# Reshaping a minibinder against a PadR regulator

The target was a PadR family transcriptional regulator from Alphaproteobacteria, or possibly one domain of it.

Target sequence: MLTTNEQMVMLAISRCGRQAYGLSIQDEMKAHGHAMTLGVLYTVLARLERRQLVHHRDGDATPERGDRAKRFYALTGAGARELRGVLRILDGLRSGPYAPQGA

Starting binder, 68 residues: SMSKKEILKEDYEQNLKDDKQFDKEVDKALEEGGEDDSDLDKDEFESIRANFKEDLEEMEEEIKRLPQ

Predicted structure:
């Protein structure tokens, strides 16, 4: 079962595409009205990675980061399937006579 | 509206405040020697703190690169 924080983080990762790293994931959630601290975000990411629902890779080192690589995250196949399953349930439950409209 | 540099500085300051509070809460929990079976261990928390520090350093460097 995915918690609400896990769902939001996984969706934010999906929206960032190949540029999903700590700050970009945080910014994506903030842009949609959810402020999550970096501490909570990294805690969620660690739990998701332990469950093999996300995976990280290191990007190229750059002089701007003192030659340290940026850590990028992506959903695994299992993570994408878990998320899609939850979203399918939510879509079904919110459809019908009272369906929320987008912004 | 605010410049990109001003926005990033505000985000940096907020993250810095949240980081200091988070560290205090984690340090207290670890000092008590809790037996949490559902929570992350000390090595995982140290990795989280390292990632946090690197993100703050990246924000600081980006602020320096932005014009006024």
């Amino acid at each position: 079962m995915l918690t609400t924080n896990e769902q939001m983080v996984m969706l934010a990762i999906s929206r960032c595409g190949r540029q999903a790293y700590g700050l970009s994931i945080q910014d994506e959630m903030k842009a949609h009205g959810h402020a999550m601290t970096l501490g909570v975000l990294y805690t969620v990411l660690a739990r998701l990675e332990r469950r093999q629902l996300v995976h990280h890779r290191d990007g190229d080192a750059t002089p701007e980061r003192g030659d340290r690589a940026k850590r990028f995250y992506a959903l695994t196949g299992a993570g994408a399937r878990e998320l899609r399953g939850v979203l399918r349930i939510l879509d079904g439950l919110r459809s019908g006579p009272y369906a929320p409209q987008g912004a | 509206s605010m410049s990109k540099k001003e926005i990033l500085k505000e985000d940096y300051e907020q993250n810095l405040k949240d980081d200091k509070q988070f560290d205090k809460e984690v340090d207290k929990a670890l000092e008590e020697g809790g037996e949490d079976d559902s929570d992350l261990d000390k090595d995982e928390f140290e990795s989280i703190r390292a990632n946090f520090k690197e993100d703050l350093e990246e924000m600081e460097e980006e602020i320096k690169r932005l014009p006024q």

The target's site was largely helical, with Leu23, Leu38, Gly39 and Tyr42 offering surface to pack against, and Arg50, Arg65 and Arg68 supplying positive charge. The binder met it with two helices and their connecting loop.

Every structure and outcome here came from computer prediction, not measurement. Each mutant was made from, and compared with, the best design so far, and only improvements were carried forward.

## F22M + R65Y

Let us begin with the binder's Phe22, which rested on target Gly39, and its Arg65, which grazed target Glu64. With methionine and tyrosine in their places, predicted affinity fell. No reliable pose emerged. A flat ring may have suited the exposed backbone at glycine, but either substitution could have been responsible.

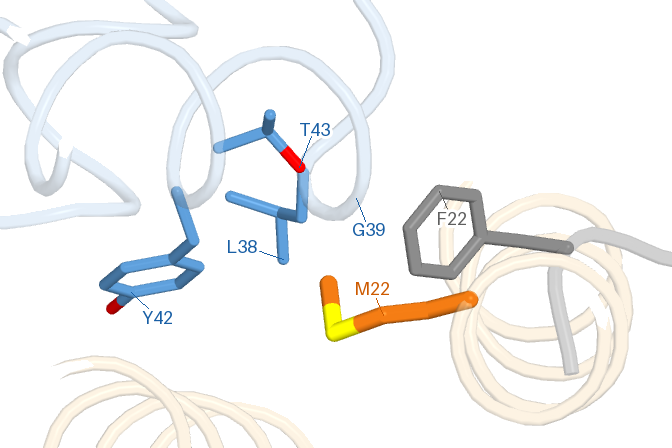
F22M near target Leu38, Gly39, Tyr42 and Thr43, with the old side chain gray, the new one orange and the target blue. These views use one predicted model apiece and draw its polar contacts as dashes; the text counts only contacts that most of the models share.

## M59T

Met59, in the binder's second helix, packed against target Leu23. The threonine mutant was a poorer predicted binder and could not be placed with confidence. Shorter and more polar, threonine probably failed to cover the leucine.

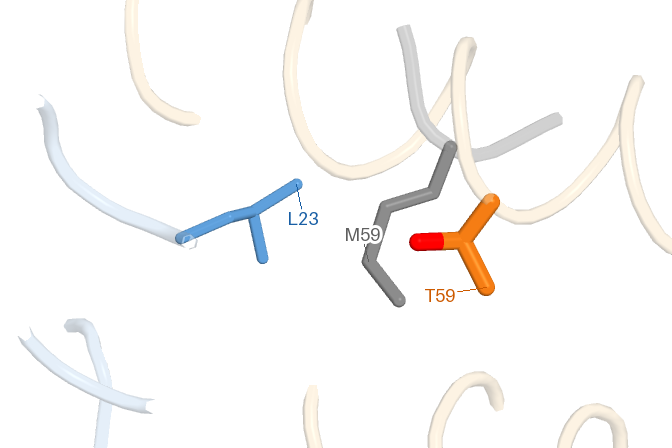
M59T beside target Leu23.

## D18S

In the first helix, binder Asp18 lay against target Thr37. Serine improved predicted binding and was kept. It still touched Thr37 and added a hydrogen bond to the target's Gly39 backbone, although binder Glu44 lost its salt bridge to target Arg50. A small, neutral side chain perhaps fitted this close approach more easily.

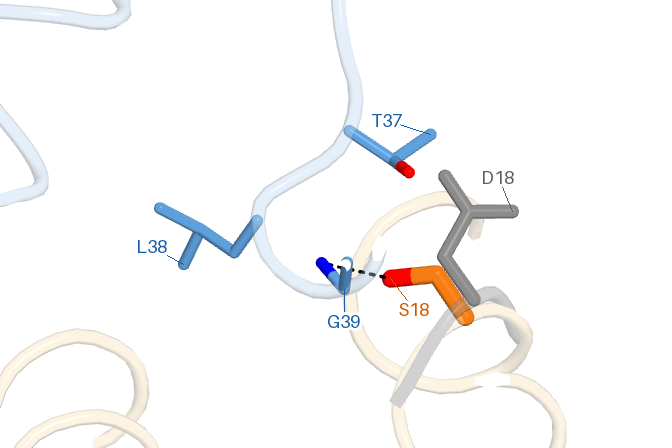
D18S near target Thr37, Leu38 and Gly39, with the old binder overlaid on the new pose.

## F52M

Binder Phe52 packed against target Leu38, Gly39 and Tyr42. With methionine, predicted affinity rose, giving a new best design so far. Met52 touched the same residues, so its flexibility may simply have allowed a closer fit. The Glu44 salt bridge returned, while Ser18 lost its hydrogen bond.

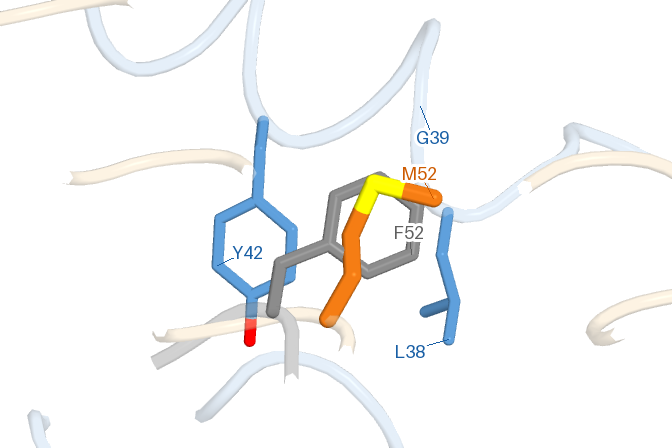
F52M against target Leu38, Gly39 and Tyr42.

## D55Y + E58D

Binder Asp55 touched target Leu23 and hydrogen-bonded to Tyr42, while binder Glu58 reached target Tyr21, Leu23 and Lys70. Predicted binding was sharply reduced, and no trustworthy pose remained. Tyrosine might have crowded the space Asp55 occupied, though its effect was not isolated.

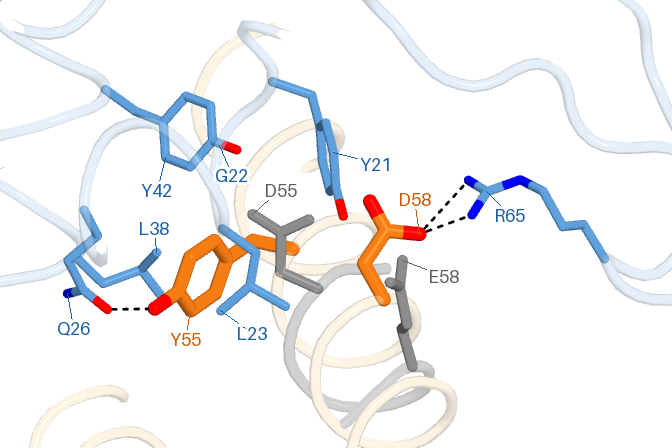
D55Y + E58D near target Tyr21, Leu23, Tyr42 and Arg65.

## S18Q + E44W

Binder Ser18 sat against target Thr37, and binder Glu44 paired with target Arg50. This mutant was a far poorer predicted binder, with no dependable pose. Added bulk at either position, or the loss of an acid facing arginine, could have explained it.

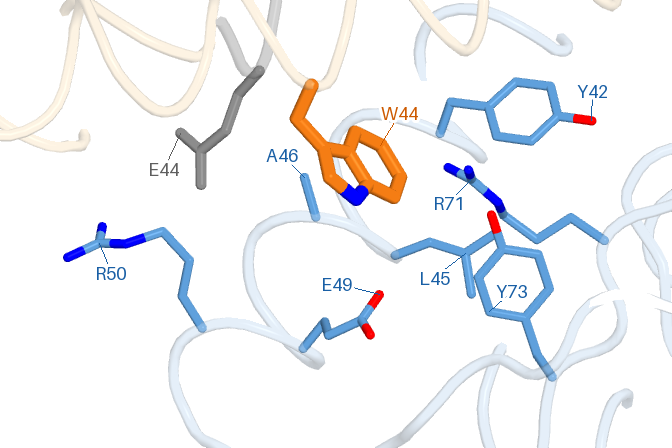
E44W near target Ala46, Glu49 and Arg50.

## S38D + D39Q + I48Q + E54L

In the binder's loop, Ser38 brushed target Arg50 and the Asp39 backbone hydrogen-bonded to it. Binder Ile48 packed on target Tyr42, and Glu54 skimmed target Arg68 and Ala69. Predicted affinity fell. Gln48 gained a hydrogen bond to target Tyr73 and Leu54 leaned on Arg68, but both loop residues and Glu44 let go of Arg50, a plausible cost.

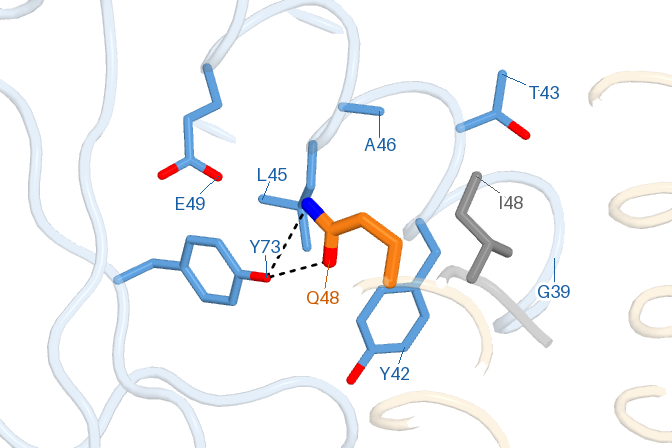
I48Q near target Tyr42, Ala46 and Tyr73.

## I48D

Next, binder Ile48, which lay against target Tyr42, changed alone. Aspartate reduced predicted binding. The pose shifted, and Asp48 formed a salt bridge with target Arg71 but also approached target Glu49. The bridge apparently could not repay that repulsion and the lost hydrophobic packing.

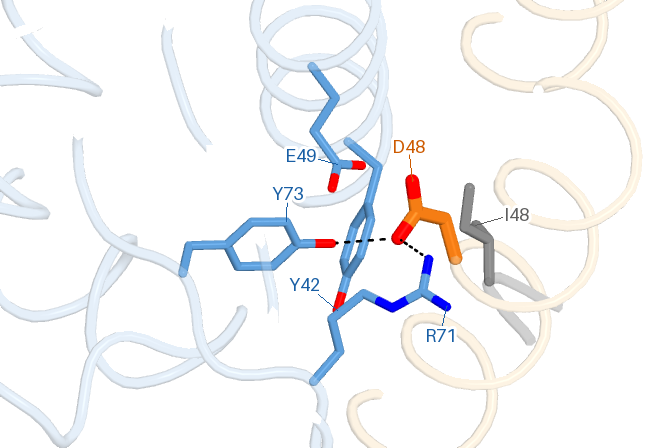
I48D near target Tyr42, Glu49 and Arg71, with the old binder overlaid on the new pose.

## A29L + L40Q + E44D + D55Q

Binder Ala29 had no lasting contact. Leu40, Glu44 and Asp55 engaged the target at Thr43, Arg50, and Leu23 and Tyr42, respectively. The result was a poorer predicted binder. Leu29 reached target Thr43 and Arg47, and Asp44 kept the salt bridge, but Gln40 moved to Arg50 and Gln55 traded the Tyr42 hydrogen bond for one to the Leu23 backbone. The original contacts may have been worth more than their replacements.

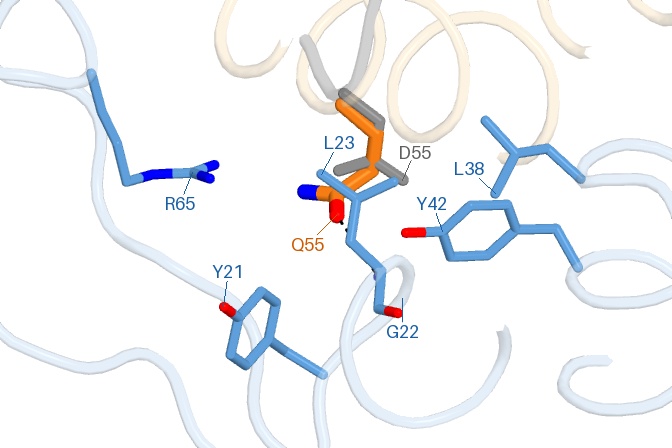
D55Q near target Gly22, Leu23 and Tyr42.

## E54D + E58D

Binder Glu54 only skimmed target Arg68 and Ala69, while Glu58 contacted target Tyr21, Leu23 and Lys70. When both were shortened, predicted affinity rose, and the pair was retained. Each aspartate formed salt bridges with target Arg65 and Arg68, suggesting that shorter side chains positioned the same charge better. E58D had also accompanied D55Y, which made that tyrosine the likelier cause of the earlier drop.

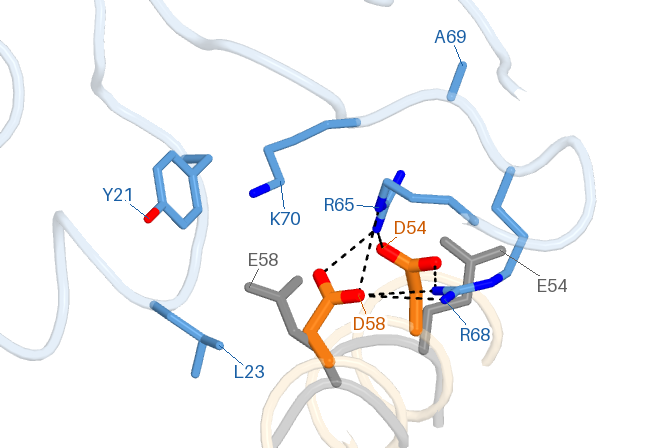
E54D + E58D near target Arg65, Arg68 and Lys70.

## E10I + K64A

Neither binder Glu10 nor Lys64 steadily touched the target. Predicted binding was essentially unchanged. The new residues also stayed clear, presumably leaving the interface undisturbed.

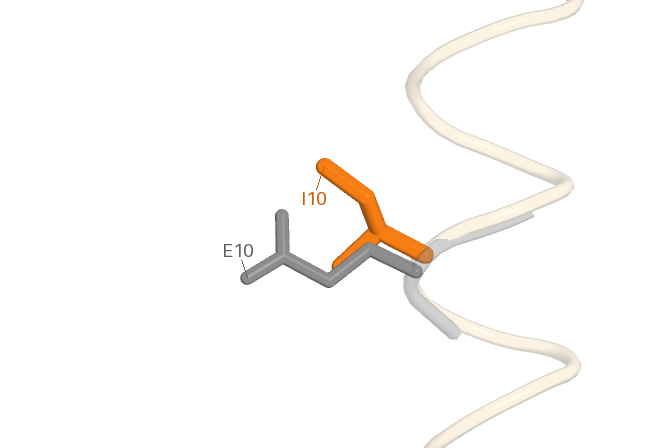
E10I, with no target residue near enough to draw.

## M52F

Binder Met52, packed against target Leu38, Gly39 and Tyr42, now reverted to phenylalanine. Predicted affinity fell steeply. The ring retained only Leu38, supporting the idea that a flexible chain fitted this surface better.

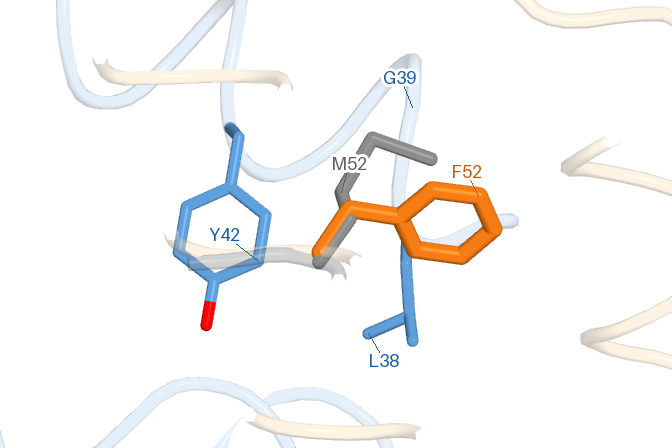
M52F beside target Leu38, Gly39 and Tyr42.

## V26L + D41E + D58E + E61K

Binder Val26 made no steady contact, and Asp41 grazed target Arg50. Asp58 paired with target Arg65 and Arg68, and Glu61 with Arg68. Predicted binding was reduced. Contacts at 26 and 41 stayed as they were, but Glu58 turned toward target Tyr21 and Leu23, keeping Arg65, and Lys61 formed no bridge. Losing these links to Arg68 probably contributed.

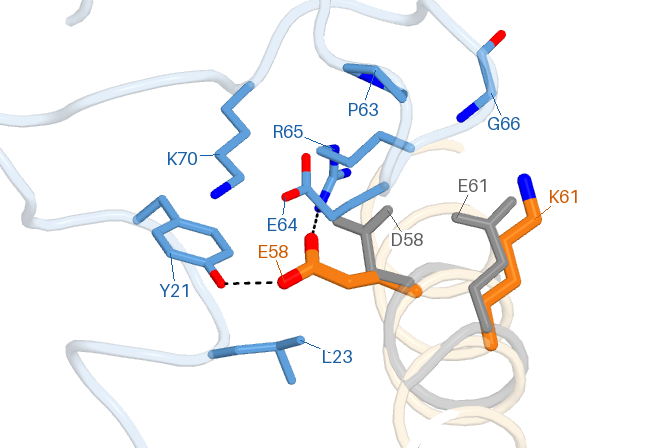
D58E + E61K near target Tyr21, Leu23, Glu64 and Arg65.

## D39A + K53R

Binder Asp39 held target Arg50 through its backbone, and Lys53 had no stable partner. Predicted affinity stayed about level. Arg53 remained unengaged, and Ala39 preserved the hydrogen bond, which evidently needed no acidic side chain.

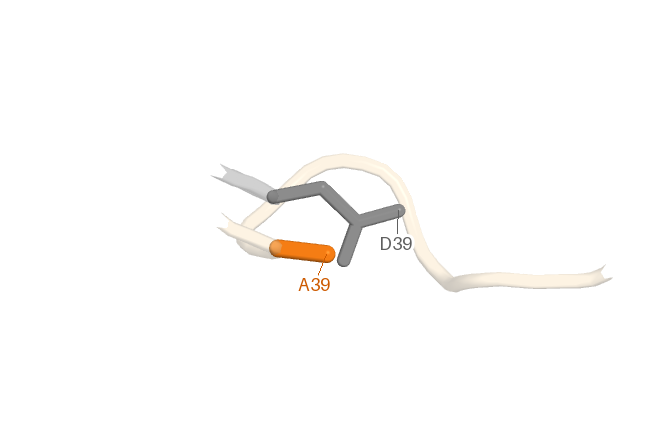
D39A, with no target residue within drawing range.

## S38D

By this stage, binder Ser38 had no consistent target contact. Aspartate left predicted binding about the same, so serine stayed. Asp38 merely brushed target Arg47 and Arg50, perhaps too loosely for its charge to matter.

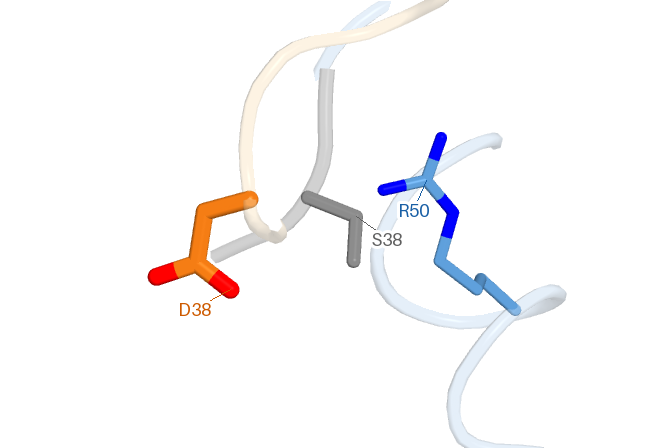
S38D near target Arg50.

## D37E + S38D + E46D + R49K

None of these binder positions, two in the loop and two in the second helix, held a steady target contact. The mutant was a better predicted binder and was kept. The Glu37 backbone hydrogen-bonded to target Arg50, Asp38 grazed Arg47 and Arg50, and binder Leu40 gained target Ala46, while Asp46 and Lys49 remained unengaged. Yet S38D alone had produced similar contacts without a gain, so they did not explain the improvement.

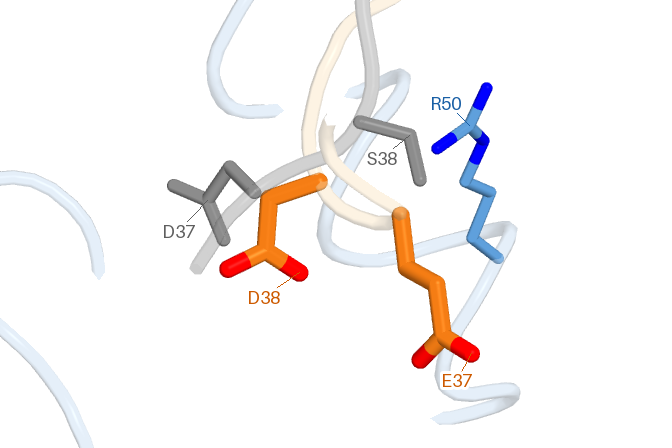
D37E + S38D near target Arg50, with the old binder overlaid on the new pose.

## What the target wanted

That last mutant was the best overall, a far better predicted binder than the start, with a confidently modelled interface. It carried D18S + D37E + S38D + E46D + R49K + F52M + E54D + E58D.

Final sequence: SMSKKEILKEDYEQNLKSDKQFDKEVDKALEEGGEDEDDLDKDEFDSIKANMKDDLEDMEEEIKRLPQ

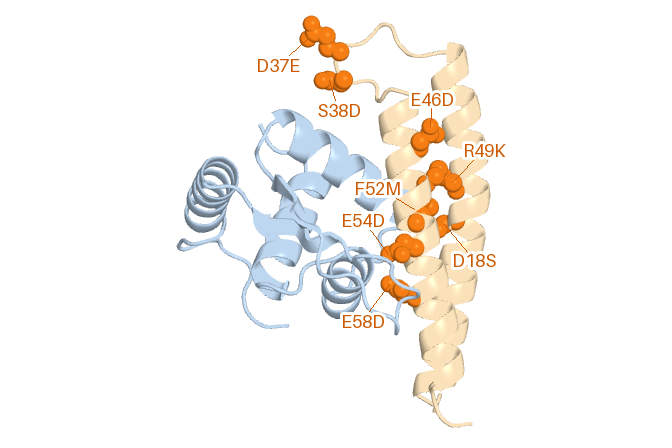
The final complex, with the target pale blue, the binder pale orange and the substituted side chains as orange spheres.

The predictions favored hydrophobic binder residues at the center: flexible Met52 over target Leu38, Gly39 and Tyr42, Ile48 on Tyr42, and Met59 on Leu23. They also preferred small, neutral Ser18 beside target Thr37. Binder Phe22, Leu40 and Asp55 seemed worth keeping, though each was only changed alongside other substitutions.

Around that center, they favored acids facing the target's arginines: binder Asp54 and Asp58 toward Arg65 and Arg68, Glu61 toward Arg68, and Glu44 toward Arg50, which the loop backbone also held.

The clearest things to avoid were phenylalanine at binder position 52, aspartate at 48 and threonine at 59. Combined substitutions also cast suspicion on tyrosine at 55, bulk at 18 or 44, and positive charge at 61.